# Minibinder variants against octanoyltransferase

The target is octanoyltransferase from Actinomycetota.

Target sequence: MVDYVVTGLSANSVPYSEALQQQRAMHADVVAGRAPDTVILLEHPSVYTAGKRTEPDERPTDGTPVIDVDRGGKITWHGPGQLVGYPILHLSEPIDVVGYVRRLESILIDVLAELGVTGERVDGRSGVWIRGVQRDEKIAAIGIRVAEGVTMHGFALNCSNTFEAYDAIVACGIRDAGITSISRVLGRTVTPKDVVPLIVARFDREFDTERETAA

Starting binder: GEDRERDYTVTIQARDLDGNPVATVTVKVTATSPERLKSELPESLADAFGAPLEEVRAAVEAAIAQ

All structures and binding changes here come from a model's predictions for each variant, not from measurements.

## Trial 1: L17V and L41F

With L17V and L41F, predicted affinity is about the same as for the starting binder, our initial reference. Binder loop residue L17 lies against target R24, H27, A147 and M152, whereas the shorter valine meets D70 instead. The salt bridge from binder D18 to target R24 also disappears. In helix 1, F41 rests on target V98, which leucine only grazed, so the two mutations may offset each other. Neither is kept.

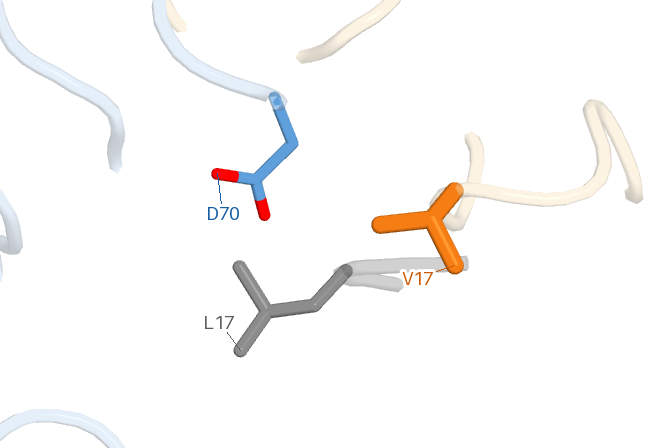
L17V near target D70, with the old binder overlaid on the new pose, the old side chain gray, the new one orange and the target blue. These views use one predicted model apiece and draw its polar contacts as dashes; some don't hold up in repeat predictions, and the text doesn't count them.

## Trial 2: V27L and D47S

Combining V27L with D47S gives a large predicted loss. In the reference, V27 on strand 2 only brushes target P94 and I95, while D47 in helix 1 forms a salt bridge with target R53 and contacts G72. Serine removes that negative charge, a plausible cause, but the variant cannot be placed reliably and V27L may contribute.

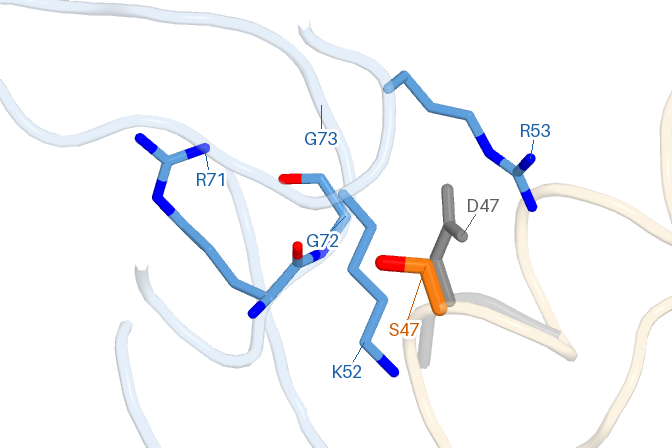
D47S overlaid on the reference pose, near target K52, R53 and G72.

## Trial 3: R36V, A46F and D47P

Predicted affinity decreases sharply with R36V, A46F and D47P, all in helix 1. Binder R36 and A46 have no stable target contacts to lose. Proline, however, removes the charge facing target R53 and lacks the backbone NH that helical hydrogen bonding uses. Either effect could matter, though there is no dependable model of this complex to check.

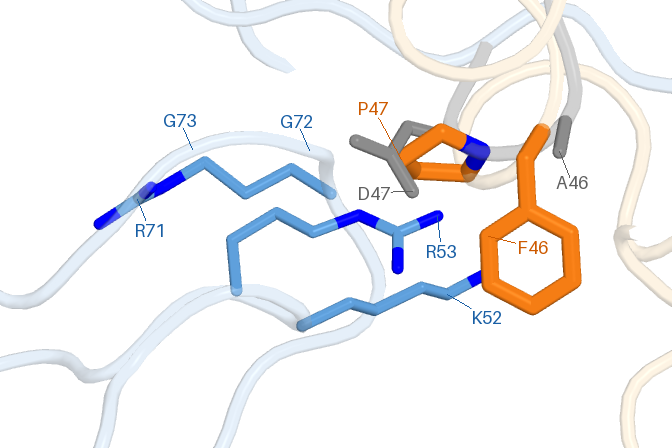
D47P and A46F on the reference pose, with target R53, G72 and G73.

## Trial 4: L17E, T26A and R36H

The set L17E, T26A and R36H is computed to be unfavorable, and its binding geometry is uncertain. Glutamate puts a charge where leucine met nonpolar target A147 and M152. On strand 2, binder T26 hydrogen-bonds to target E93 and I95 and contacts P94. Alanine could keep the backbone bonds but has no hydroxyl to offer. Neither change is separated from R36H.

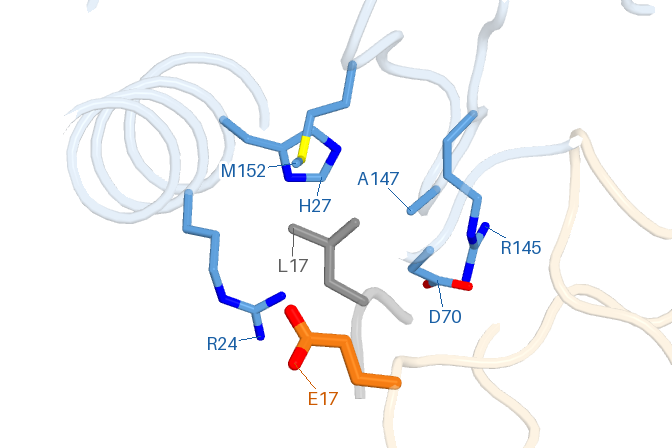
L17E on the reference pose, among target R24, H27, A147 and M152.

## Trial 5: D18N, E43I and F49Y

A binder carrying D18N, E43I and F49Y is less likely to bind, by the model. It gives up acidic side chains beside two target arginines: D18 by R24 and E43 by R53. Binder F49, in helix 1, sits against target I95, V97 and V146, a nonpolar patch that may suit tyrosine's hydroxyl poorly. With no trustworthy bound structure, these remain inferences.

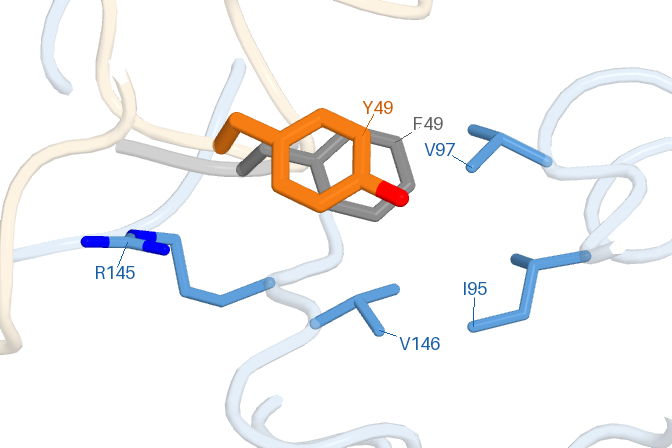
F49Y with target I95, V97, R145 and V146.

## Trial 6: V27L, A46I and D47T

With V27L, A46I and D47T, predicted affinity is much lower, and the model settles on no clear placement. Threonine cannot replace the salt bridge to target R53, and both threonine and isoleucine are beta-branched, which can be costly in a helix. Loss of binder D47 links this result to trials 2 and 3, although other mutations accompany it each time.

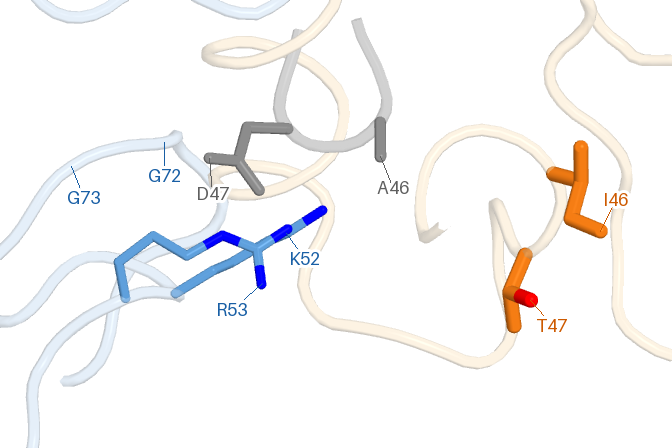
D47T and A46I on the reference pose, beside target K52, R53 and G72.

## Trial 7: T24P

T24P alone brings a large predicted gain. This binder loop position has no persistent target contact as threonine and only grazes target E93 as proline. Elsewhere, target R145 gains packing from binder L17 and a backbone hydrogen bond with binder A48. Proline restricts backbone rotation, so it may steady the approach to strand 2, which bonds to the target's backbone. This variant becomes the reference.

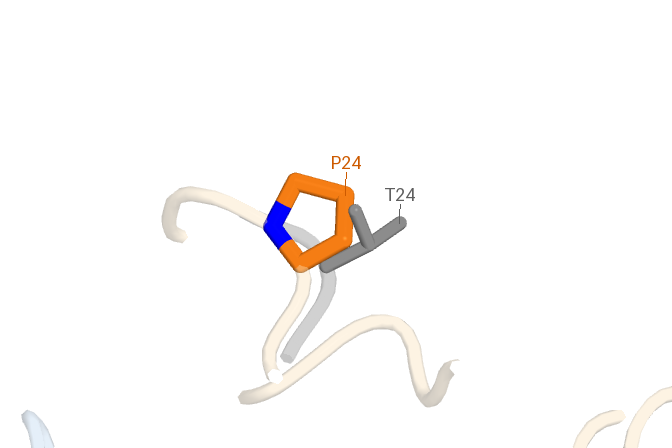
T24P, with no target residue near enough to draw.

## Trial 8: E2D and E5P

E2D and E5P leave predicted affinity essentially unchanged. Both lie in the binder's N-terminal loop and make no lasting target contact before or after mutation. The effect of a loop proline evidently depends on its location. The reference stays.

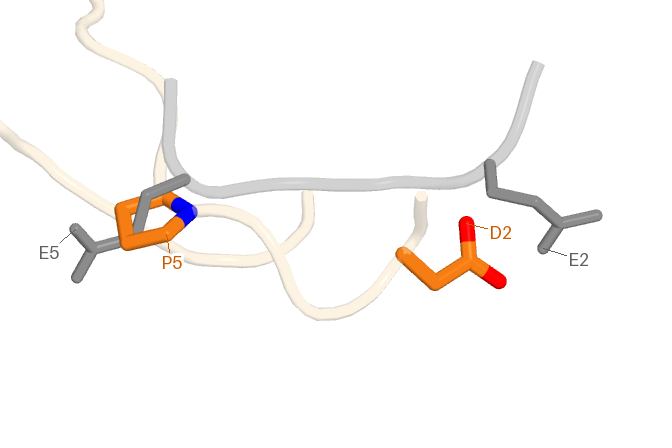
E2D and E5P, with the old binder overlaid on the new pose and no target residue nearby.

## Trial 9: R15L and L17A

The loop mutations R15L and L17A are computed to be strongly unfavorable. Binder position 15 skims target R145 and A147 with either side chain. At position 17, alanine loses leucine's packing against target R24, H27, R145, A147 and M152, making only a backbone hydrogen bond to R24. That lost packing is the likelier cause.

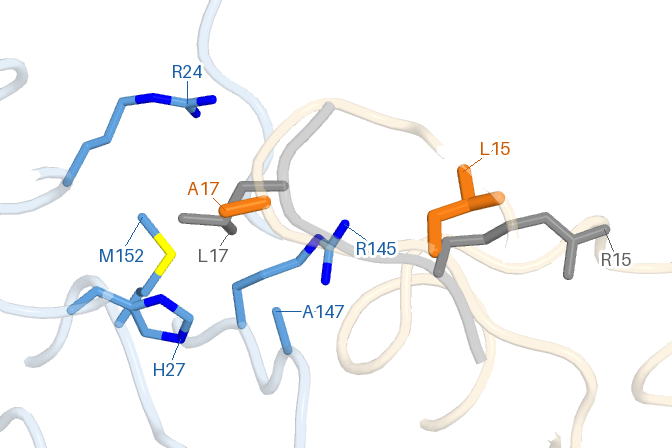
L17A and R15L with target R24, H27, R145, A147 and M152.

## Trial 10: L17A, K28W and G50D

Together, L17A, K28W and G50D make the binder far less likely to bind, by the model, which finds no reliable arrangement for the pair. Besides trimming L17 again, the variant adds bulk at K28, where strand 2 contacts target P94 and pairs with the backbone of I95. It also replaces a flexible loop glycine near target R145. Any of these could contribute.

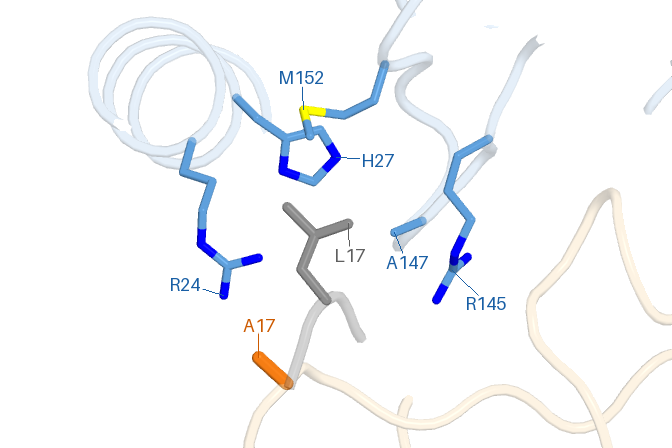
L17A on the reference pose, facing target R24, H27, A147 and M152.

## Trial 11: T9Y, R15F and S44Y

Introducing T9Y, R15F and S44Y increases predicted affinity. Two small polar residues without regular target contacts become aromatics that reach the surface: Y9 on strand 1 meets target P94, and Y44 in helix 1 covers target V97 and V98. Binder F15 only brushes target A147. The added nonpolar packing probably outweighs the hydrogen bonds lost from binder T26 to target E93 and from binder A48 to target R145. All three mutations join T24P in the reference.

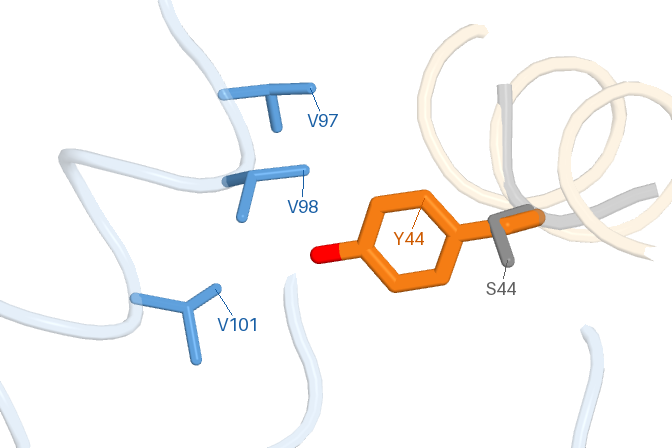
S44Y beside target V97, V98 and V101.

## Trial 12: L17Y, K28Y and D47Q

L17Y, K28Y and D47Q produce a steep predicted loss. The tyrosine rings may fit poorly where L17 meets target H27 and M152 and where K28 meets target P94 and D96. Glutamine also lacks the charge that pairs with target R53. The modelled complex is too uncertain to distinguish these explanations.

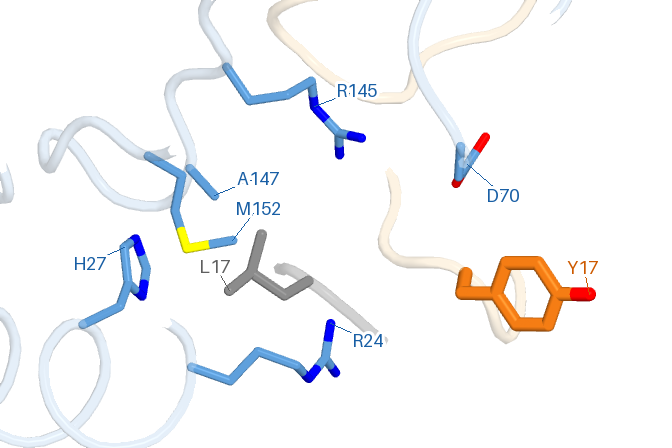
L17Y on the reference pose, near target R24, H27, D70 and M152.

## Trial 13: D47N and F49Y

For D47N with F49Y, predicted affinity is far lower. Binder N47 still touches target G72 but loses the salt bridge to R53. Binder Y49 keeps target V97 and V146 and adds a backbone hydrogen bond to R145, yet loses I95. Binder V25 also loses its packing on target E93 and I95. Similar shape seems insufficient when charge and polarity change, though the two effects are not separated.

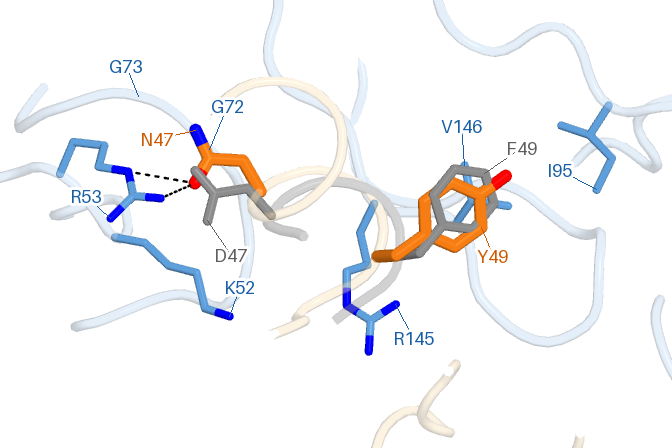
D47N and F49Y with target R53, G72, I95 and V146.

## Trial 14: F15R and Y44F

The pair F15R and Y44F is computed to be favorable. The restored binder R15 makes only glancing contact with target R145, A147 and E148. Binder F44 keeps target V97 and V98 and adds V101, suggesting that a ring without a hydroxyl suits these valines better. Either mutation may contribute, and both enter the reference.

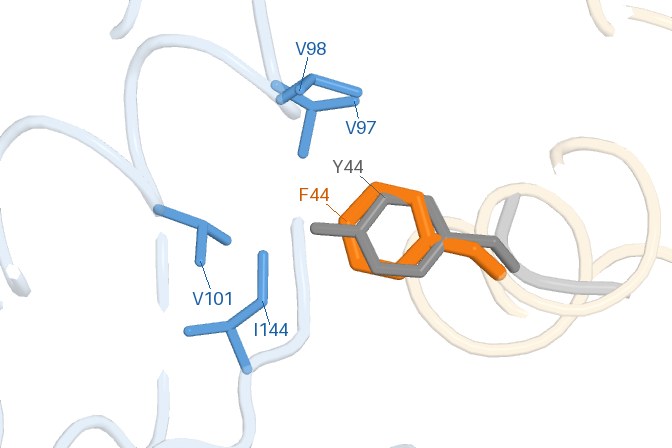
Y44F with target V97, V98, V101 and I144.

## Trial 15: A48M

With A48M, predicted affinity decreases. This helix 1 residue keeps its backbone hydrogen bond with target V146, adds one to R145, and now lies against V97, I144 and V146. However, binder F44 loses target V101. Methionine may crowd the neighboring ring, so extra contacts need not mean a better fit. The mutation is not kept.

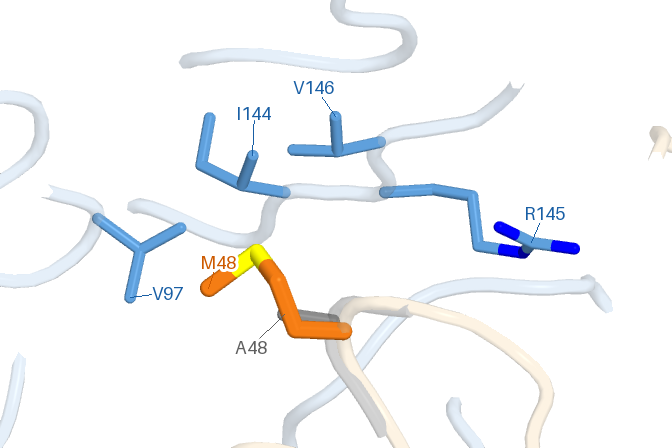
A48M among target V97, I144, R145 and V146.

## What this target wants from a binder

The best design is that of trial 14. It carries T9Y, T24P and S44F relative to the start, and its predicted affinity is much higher.

Final binder: GEDRERDYYVTIQARDLDGNPVAPVTVKVTATSPERLKSELPEFLADAFGAPLEEVRAAVEAAIAQ

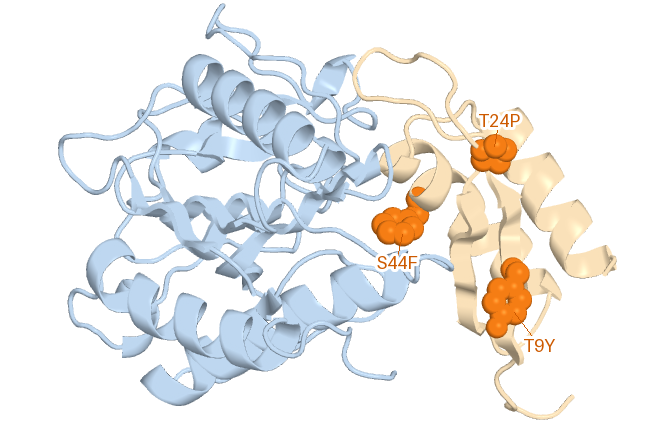
The final complex, with the target pale blue, the binder pale orange and side chains that differ from the start as orange spheres.

The predictions favor aromatic packing on the target's nonpolar surface: binder F44 on V97, V98 and V101, binder F49 on I95, V97 and V146, and binder Y9 on P94. Binder T26 and K28 hold strand 2 to target I95 through backbone hydrogen bonds. Proline at binder position 24, just before that strand, gives the only predicted gain traced to a single mutation.

They also favor keeping binder L17 against target H27, A147 and M152, and acidic residues by the target's arginines: D18 at R24, and E43 and D47 at R53. In the final model, E43 makes the salt bridge to R53 while D47 rests against it.

The predictions argue against methionine in place of the small binder A48. With less certainty, because the mutations come in combinations, they disfavor neutral replacements for D47, tyrosine at position 49, and alanine, glutamate or tyrosine at position 17, where valine is tolerated alongside L41F.